Side-chain swaps in a minibinder for a bacterial sugar transporter

The target was a sugar transporter from a Saprospiraceae bacterium, possibly a single domain of it.

Target sequence: MSKILIFCFASVLSFFSNAQNNAPLDPVKWFYVAQKTADGEYNLLITANIEKKWNIYSQYLPSNDGPVATTFSFEKDNIAELVGKTTEDGHKKEGFDEMFGMNVVKFTDKVVFTQKVKVKKGTKSIKGVVNYMCCDSEMCLPPKDVSFEILL

Starting binder sequence: MEEEKEEYLELLEEFEEYYEKKGVDEKILEYLEKIMEKLEKGEGYAFFRKEKNDPELFREFIREYKKFLKIKKEKQ

Predicted structure:
């Protein structure tokens, strides 16, 4: 039996990144996909991939006095109905945040936000905006709007 | 890069004008001025840096900034 395959993965990737004094402009990458569930009905899956050591905050925080919660605004021209709340599925951390002096709910690594929608006949895409704030252990960046268009 | 820097500077200047009209805490204005200075120097777009900023002051700053953003969106 060949042992050679084990060596092929061990030695290739030696990327060193040294973060300078400047924060990355945006440690969060957004991805979008629609899943058809019935005629005129879709789940909109909105994924945040979050750089190591960074986090974003849940839509559903215990107070409005803390960090900027993640929020979604969907353009309603093509939407007949937003069905239920936008759900969250990801690497969740809950607990007291000393920076904000309160319990928060945050996500690291990856989180998928899912919104079920019923669309108007002939709709080809859904446009919207996500607003979010990200922090790591040392700094917080300004809240940011990211516009999206999700093809159906 | 330079477009995003200009966009943030304009937004922060707009917030500064809003906050000055309230006639309130000079510490918030000093905090904002330091943020804008660092942005102009290319030191990043952080609202808070643990080694340099008071957490209580940051908390008050972000509370006021969120109020400003809400008012700004309502004018659109």
């Amino acid at each position: 039996m060949s042992k050679i395959l084990i060596f092929c993965f061990a030695s290739v990737l030696s990327f060193f990144s040294n973060a300078q004094n400047n924060a990355p402009l945006d440690p969060v990458k957004w991805f979008y996909v629609a899943q058809k569930t019935a005629d005129g009905e879709y789940n909109l899956l909105i994924t945040a991939n979050i750089e190591k050591k960074w986090n974003i905050y849940s839509q559903y925080l215990p107070s409005n006095d803390g960090p900027v919660a993640t929020t979604f605004s969907f353009e309603k021209d093509n939407i007949a109905e937003l069905v239920g709340k936008t759900t969250e599925d990801g690497h969740k951390k809950e607990g007291f945040d000393e920076m904000f002096g309160m319990n928060v709910v945050k996500f690291t690594d990856k989180v998928v936000f899912t919104q079920k929608v019923k669309v108007k006949k002939g709709t080809k895409s859904i446009k919207g905006v996500v607003n979010y704030m990200c922090c790591d252990s040392e700094m917080c960046l300004p809240p940011k709007d990211v516009s999206f268009e999700i093809l159906l | 890069m330079e477009e995003e820097k200009e966009e943030y500077l304009e937004l922060l200047e707009e917030f500064e004008e809003y906050y000055e009209k309230k006639g309130v805490d000079e510490k918030i204005l000093e905090y904002l001025e330091k943020i804008m200075e660092k942005l102009e120097k290319g030191e990043g777009y952080a609202f808070f840096r643990k080694e340099k900023n008071d957490p209580e002051l940051f908390r008050e700053f972000i509370r006021e900034y969120k109020k400003f953003l809400k008012i700004k969106k309502e004018k659109q």

All structures and outcomes described here are unverified predictions from a structural model, not measurements.

The first candidate swapped K to F at position 50, in a binder loop, and was predicted to be a stronger binder than the starting design. The lysine had lain against the target's E138, with a hydrogen bond between their backbones. Phenylalanine kept both interactions and also reached the target's M99, whose flexible, nonpolar side chain is a good partner for an aromatic ring. The binder's R49 also gained a salt bridge to the target's E138, although its F47 lost a backbone bond to the target's C140. The added nonpolar contact plausibly helped, and this candidate became the running best.

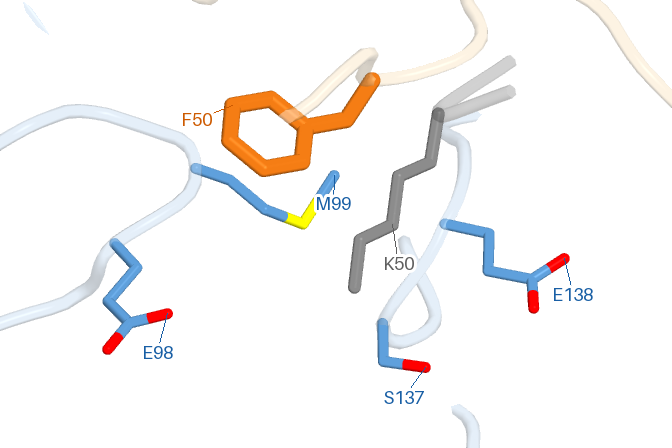
K to F at position 50 beside the target's E98, M99, S137 and E138, with the old side chain in gray, the new one in orange and target residues in blue. Only one of the repeated predictions is pictured each time, with dashes for its possible hydrogen bonds; only those that persist from model to model count as bonds in the text.

With F to I at position 48, in the same loop, the binder's modelled hold on the target was weaker. Isoleucine kept the backbone hydrogen bond to the target's C140. The losses came in the binder's third helix, where R59 let go of the target's E98, M99 and F100 and turned to D65, while the binder's P55 settled against the target's F100 and G101. The smaller, branched side chain may have changed how the helix sat over the loop. The swap was dropped.

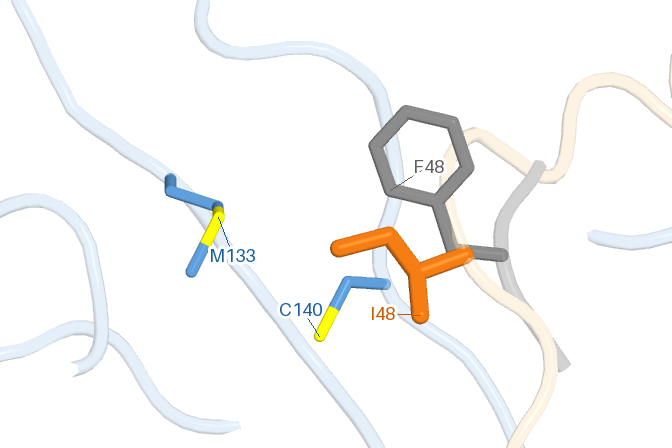
F to I at position 48, with the target's M133 and C140.

With G to A at position 42, F to Q at position 50 and R to E at position 59, the binder was expected to bind far less avidly. The model could not place it reliably. In the running best, G42 had only grazed the target's N21 and N22, but F50 had covered the target's M99, and R59 had hydrogen-bonded to the backbone of the target's E98 and M99. Glutamate cannot donate such bonds, and glutamine offers little nonpolar surface. Either could have mattered, and none of the swaps was kept.

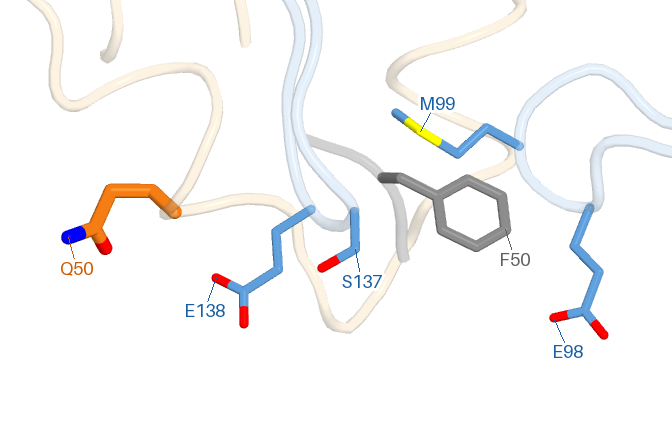
F to Q at position 50, overlaid on the earlier pose, with the target's E98, M99, S137 and E138.

A candidate with Y to W at position 65, K to R at position 66 and L to H at position 69, all in the third helix, was predicted to be a weaker binder than the running best. The binder shifted on the target. Tryptophan still met the target's P143, but histidine lost leucine's contact with that proline. Arginine kept lysine's hydrogen bonds to the backbone of the target's N64 and G66 and added P67, while giving up contact with V68. The new polar bonding apparently did not repay the lost nonpolar contact, and the set was discarded.

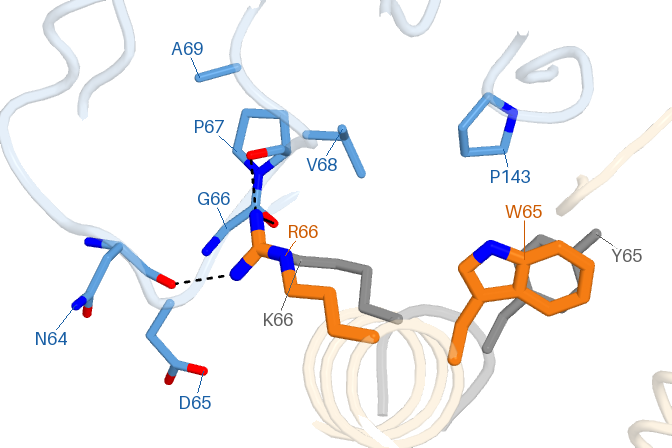
K to R at position 66 and Y to W at position 65, with the target's N64 through A69 and P143.

With F to S at position 50 and R to H at position 59, the computed hold on the target was far weaker, and no dependable binding arrangement emerged. Serine is too small to cover the target's M99 as the ring had, and histidine lacks arginine's reach toward the target's backbone at E98 and M99. Both swaps shortened side chains facing the same patch, so their effects could not be separated. Neither was retained.

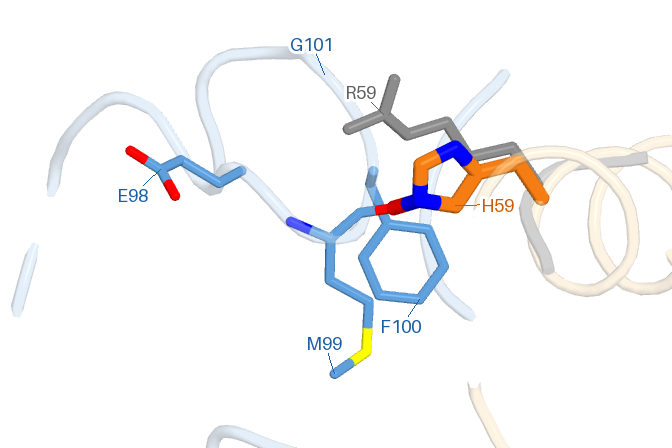
R to H at position 59, with the target's E98, M99, F100 and G101.

With E to W at position 4, in the first helix, the model suggested that the binder may well bind more avidly. The glutamate had merely brushed the target's K144, whereas tryptophan rested against the target's P24. Proline rings stack well on aromatic faces, and this nonpolar contact was probably worth more than a glancing approach between opposite charges. The candidate became the running best.

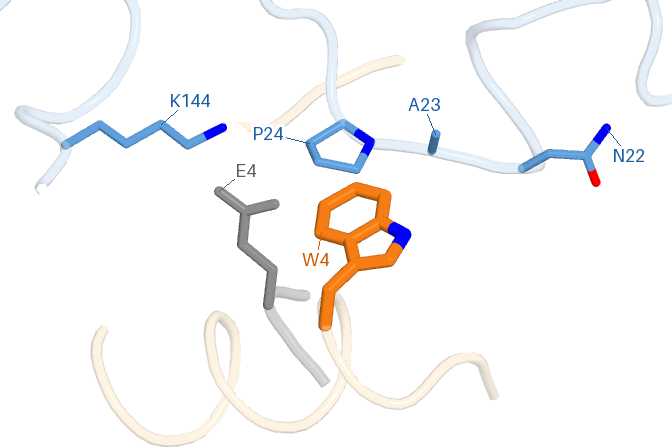
E to W at position 4, with the target's N22, A23, P24 and K144.

The candidate combining E to A at position 14, F to V at position 47 and R to K at position 63 was predicted to be a stronger binder than the running best. Position 14 had no lasting contact with the target in either form, and position 63 lost only a faint one with the target's D65. In the loop, valine stayed against the target's M139 and L141 but no longer reached L25, and the binder's F48 lost its side-chain contact with the target's C140. These losses did not explain the gain, and no single swap could be credited. All three were carried forward.

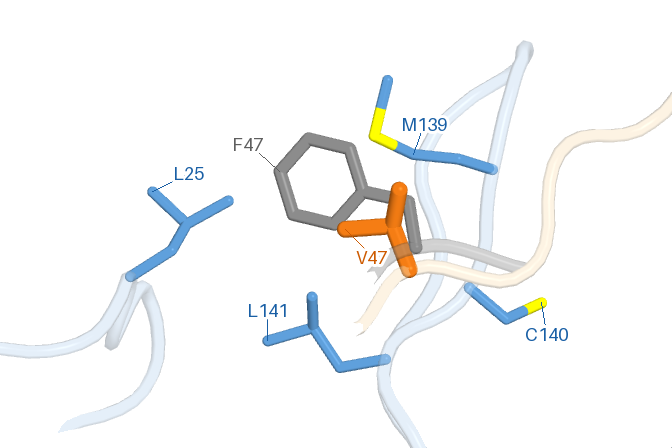
F to V at position 47, with the target's L25, M139, C140 and L141.

With A to E at position 46, the binder's predicted hold was far weaker. Alanine had sat against the target's P142. Glutamate lost that contact and only skimmed the target's M139, and the binder moved into a different position. A charged group is costly to bury against nonpolar residues, which may be why the loop was displaced. Alanine stayed.

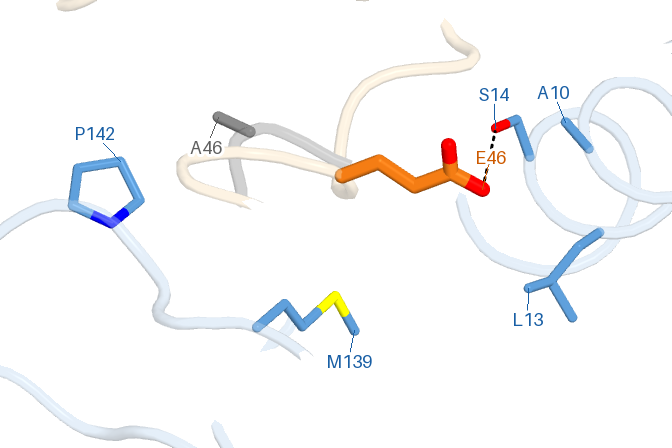
A to E at position 46, with the target's M139 and P142 and nearby A10, L13 and S14.

With R to Q at position 49, F to Y at position 50 and L to V at position 69, the binder was expected to bind less avidly. Glutamine replaced arginine's salt bridge to the target's E138 with a hydrogen bond to that residue's backbone. Tyrosine preserved the ring's contact with the target's M99, but the shorter valine fell away from the target's P143, and the binder's W4 lost the target's A23. The missing charge pair and lost nonpolar contacts were plausible causes, and the running best was unchanged.

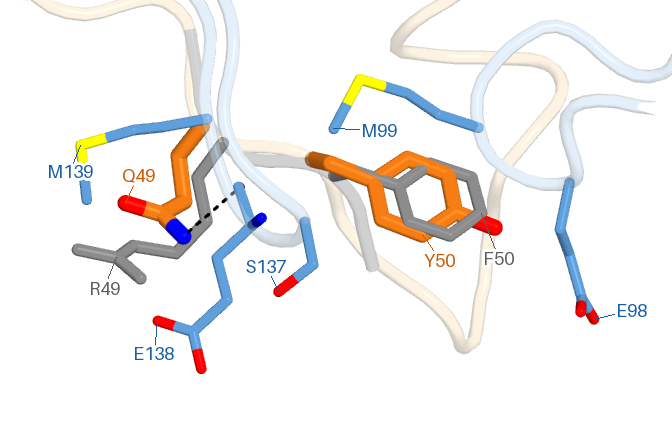
F to Y at position 50 and R to Q at position 49, with the target's E98, M99, S137, E138 and M139.

A candidate with F to M at position 48, F to Y at position 50 and R to M at position 59 was predicted to be a far weaker binder than the running best. Its placement on the target was uncertain. Tyrosine at 50 had fitted in the previous candidate, so suspicion fell more on the methionines. One removed the ring beside the target's P142, and the other could not reproduce arginine's hydrogen bonds to the target's E98 and M99. The swaps were set aside.

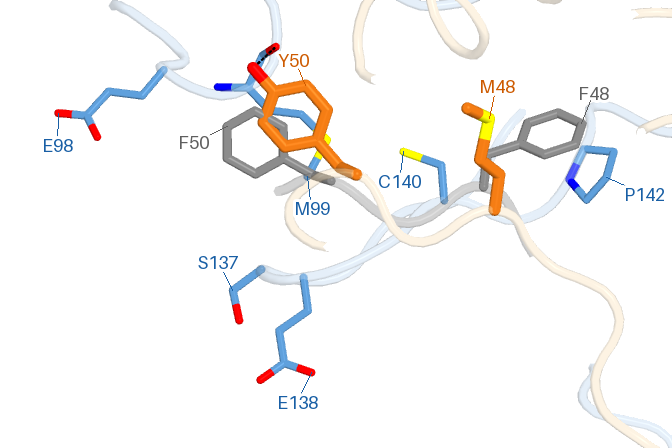
F to Y at position 50 and F to M at position 48, with the target's E98, M99, S137, E138, C140 and P142.

With A to F at position 46 and F to V at position 48, the modelled hold was far weaker, with no trustworthy docked structure. Both original binder residues had touched the target's P142, one with a small side chain and one with a large ring. Reversing that pattern may have crowded position 46 and left a gap at 48, even though both remained nonpolar. The pair was not kept.

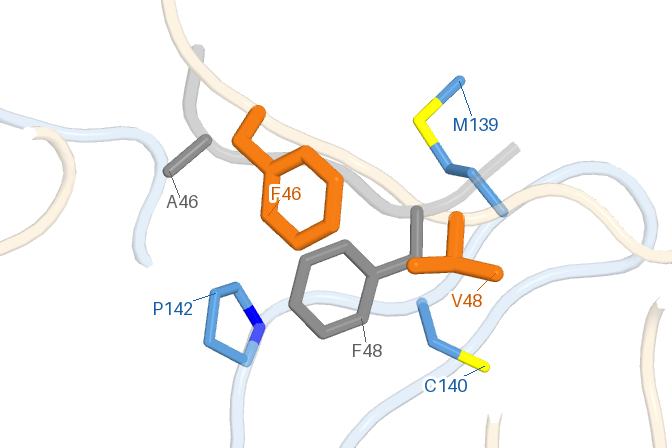
F to V at position 48 and A to F at position 46, overlaid on the earlier pose, with the target's M139, C140 and P142.

With F to Y at position 48 and R to E at position 59, the binder was expected to bind far less avidly. Again the model found no convincing way to seat it. Tyrosine added a hydroxyl to the ring near the target's P142, while glutamate brought negative charge to where arginine had bonded with the target's backbone at E98 and M99. The charge reversal seemed the likelier cause, though it was not tested alone. Both swaps were dropped.

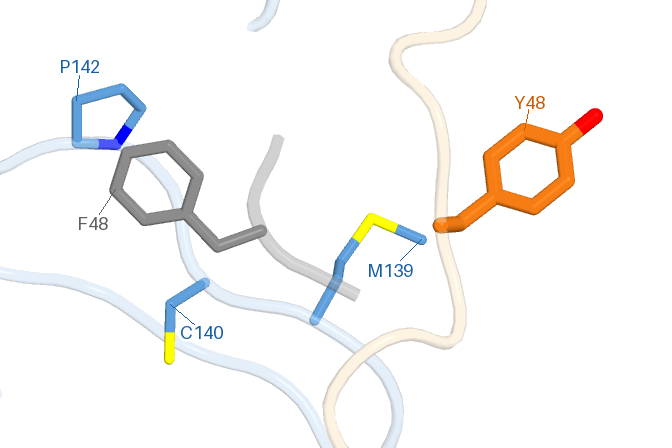
F to Y at position 48, overlaid on the earlier pose, with the target's M139, C140 and P142.

The candidate with A to K at position 46 and I to W at position 62 was predicted to be a far weaker binder than the running best. Lysine still touched the target's P142. In the third helix, tryptophan kept isoleucine's contacts with the target's F100 and M133, added V68 and P143, and hydrogen-bonded to the backbone of G66. Yet the binder's W4, Y45 and F58 lost contact with the target's A23, P24 and C140, respectively. The bulky ring may have propped the surfaces apart, or the charge at 46 may have been unwelcome. Neither swap was adopted.

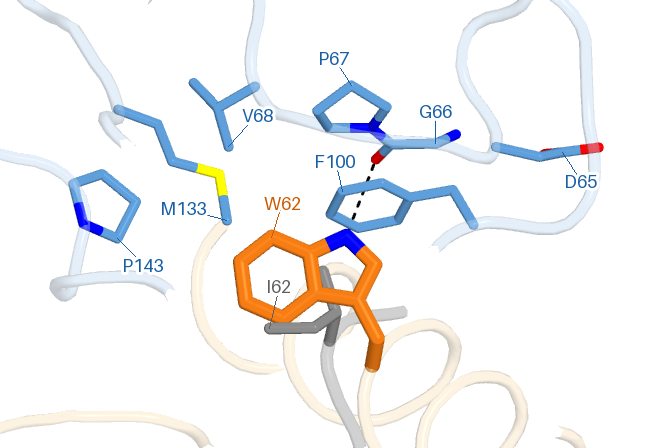
I to W at position 62, with the target's D65 through V68, F100, M133 and P143.

With K to T at position 73, toward the end of the third helix, the computed hold was weaker. Lysine had only fleetingly approached the target's N131 and D145, and threonine made no persistent contact. So small a change in contacts explained little, though attraction to the target's D145 or threonine's poorer fit in helices might have contributed. Lysine was retained.

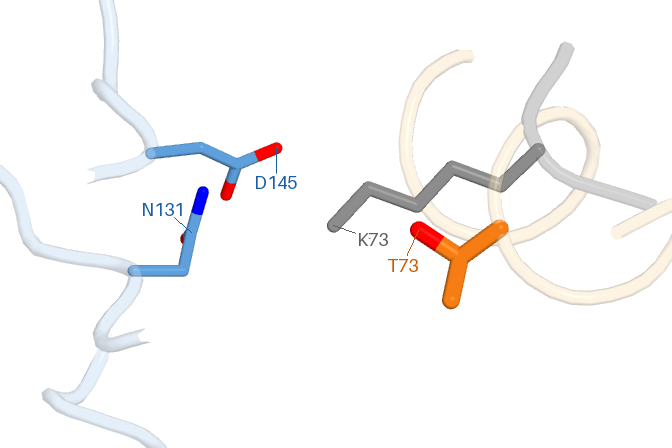
K to T at position 73, with the target's N131 and D145.

With Y to P at position 45 and A to P at position 46, the prediction was that the binder may well bind more avidly. Tyrosine had lain against the target's P24 and L25, whereas the proline replacing it nestled among A23, L25 and L141. Proline at 46 kept alanine's contact with the target's P142, and the binder's W4 moved from the target's A23 and P24 to L25. Prolines restrict the backbone and offer compact nonpolar surfaces, so the pair may have held the loop in a suitable shape. This candidate became the running best.

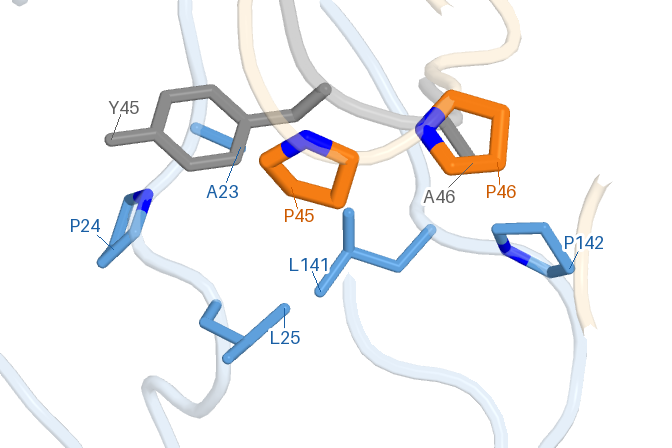
Y to P at position 45 and A to P at position 46, with the target's A23, P24, L25, L141 and P142.

The candidate with D to N at position 54 was predicted to bind about as well as the running best. Neither side chain at this binder loop position engaged the target, which probably explains why removing the charge mattered little. Aspartate stayed.

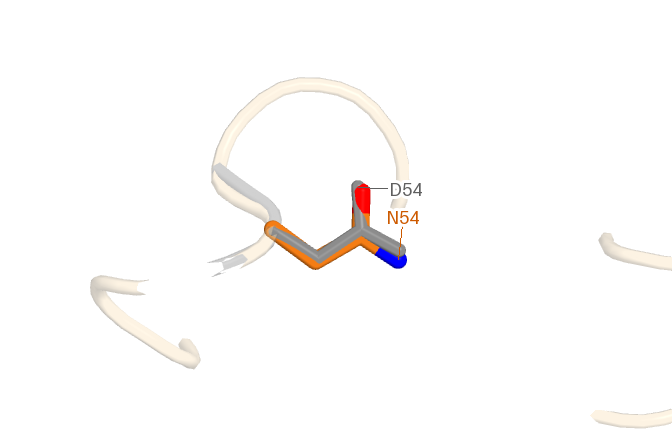
D to N at position 54, with no target residue close enough to be drawn.

With P to I at position 45 and V to F at position 47, the modelled hold was far weaker. The binder changed position. Isoleucine met the target's M139 instead of A23, L25 and L141, while phenylalanine left M139 for L141 and P142. The binder's P46 also lost the target's P142. Phenylalanine had been accommodated at 47 in earlier designs, so the trouble may have lain in losing the proline or in the combination. Both swaps were discarded.

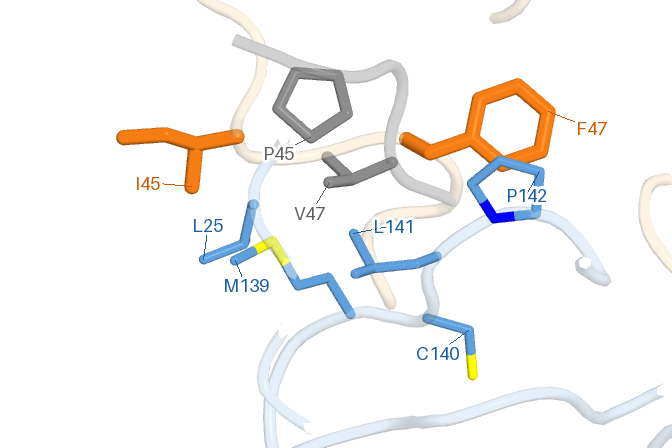
V to F at position 47 and P to I at position 45, with the old binder overlaid on the new pose beside the target's L25 and M139 through P142.

With G to S at position 44, V to H at position 47 and F to H at position 50, the binder was expected to bind far less avidly. No reliable complex was obtained. Glycine had been only just within reach of the target's N22, but valine had lain against the target's M139 and phenylalanine against its E98 and M99. Polar histidines may have suited those methionines poorly, and serine may have denied the loop a bend available to glycine. None was carried forward.

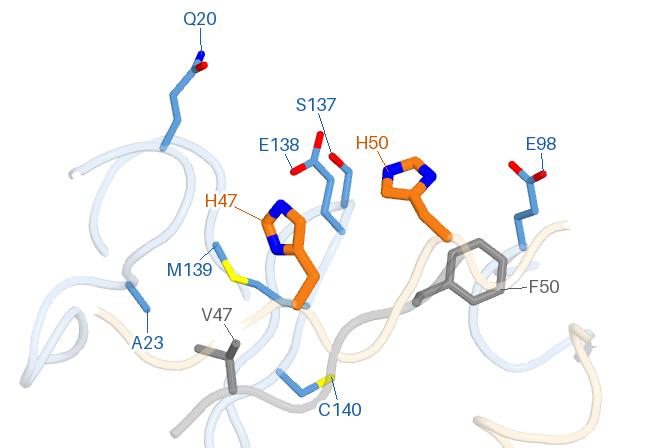
V to H at position 47 and F to H at position 50, overlaid on the earlier pose, with target residues including E98, S137, E138, M139 and C140.

A candidate with L to F at position 12 and Y to Q at position 31 was predicted to be essentially no different from the running best in binding. In the first helix, phenylalanine reached the target's P142, which leucine had not, while position 31 in the second helix stayed out of contact. The binder's F48 also gained the target's M133 and C140, and its Y65 gained the target's P142. These additions brought no clear computed benefit, and the swaps were not kept.

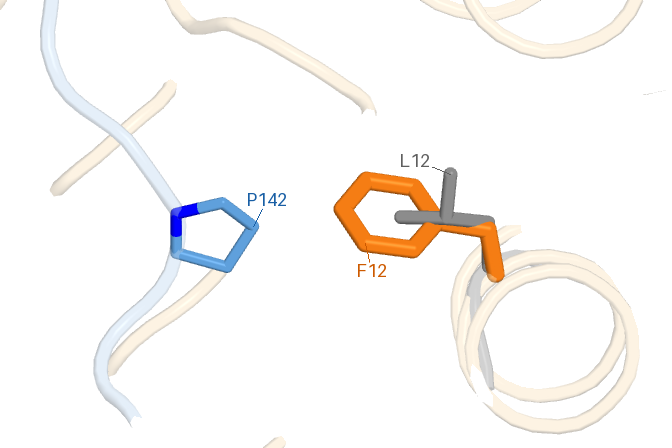
L to F at position 12, with the old binder overlaid on the new pose beside the target's P142.

The overall best was therefore the candidate that introduced the two prolines. It carried W4, A14, P45, P46, V47, F50 and K63, and was predicted to bind far better than the starting design, with a confidently modelled interface.

Final binder sequence: MEEWKEEYLELLEAFEEYYEKKGVDEKILEYLEKIMEKLEKGEGPPVFRFEKNDPELFREFIKEYKKFLKIKKEKQ

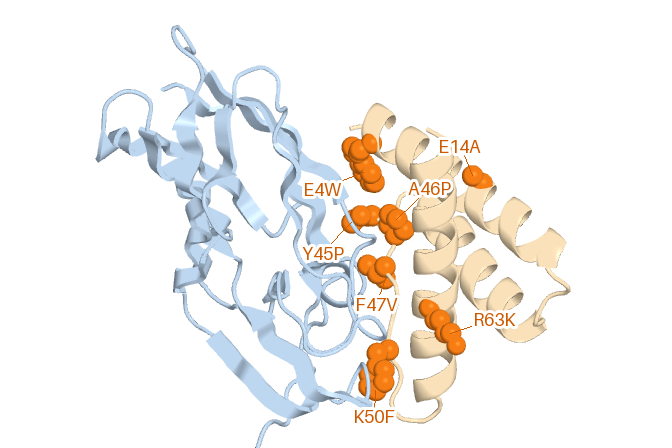
The final complex, with the target in pale blue, the binder in pale orange and the side chains that differ from the start as orange spheres.

For this target, the predictions favored a binder loop running along E138 to P142, with backbone hydrogen bonds from the binder's F48 and F50 to the target's C140 and E138. They favored compact nonpolar residues at 45 to 47, ideally P, P and V, against the target's L25, M139, L141 and P142. Phenylalanine suited 48, arginine at 49 paired with the target's E138, and an aromatic ring at 50 covered the target's M99. Tryptophan at 4 extended the contact to the target's L25.

In the third helix, the favored design had nonpolar F58 and I62 against the patch formed by the target's M99, F100 and M133, with Y65 and L69 against the target's P143. Long, positive side chains at 59 and 66 bonded to the target's backbone at E98 and M99 and at N64 and G66, and lysine was preferred to threonine at 73.

Single swaps argued against glutamate at 46 and isoleucine at 48. Less directly, combined swaps argued against replacing R59, putting small or polar residues at 50, enlarging I62 or giving up L69. Extra contacts alone did not ensure better predicted binding, especially when established ones were lost.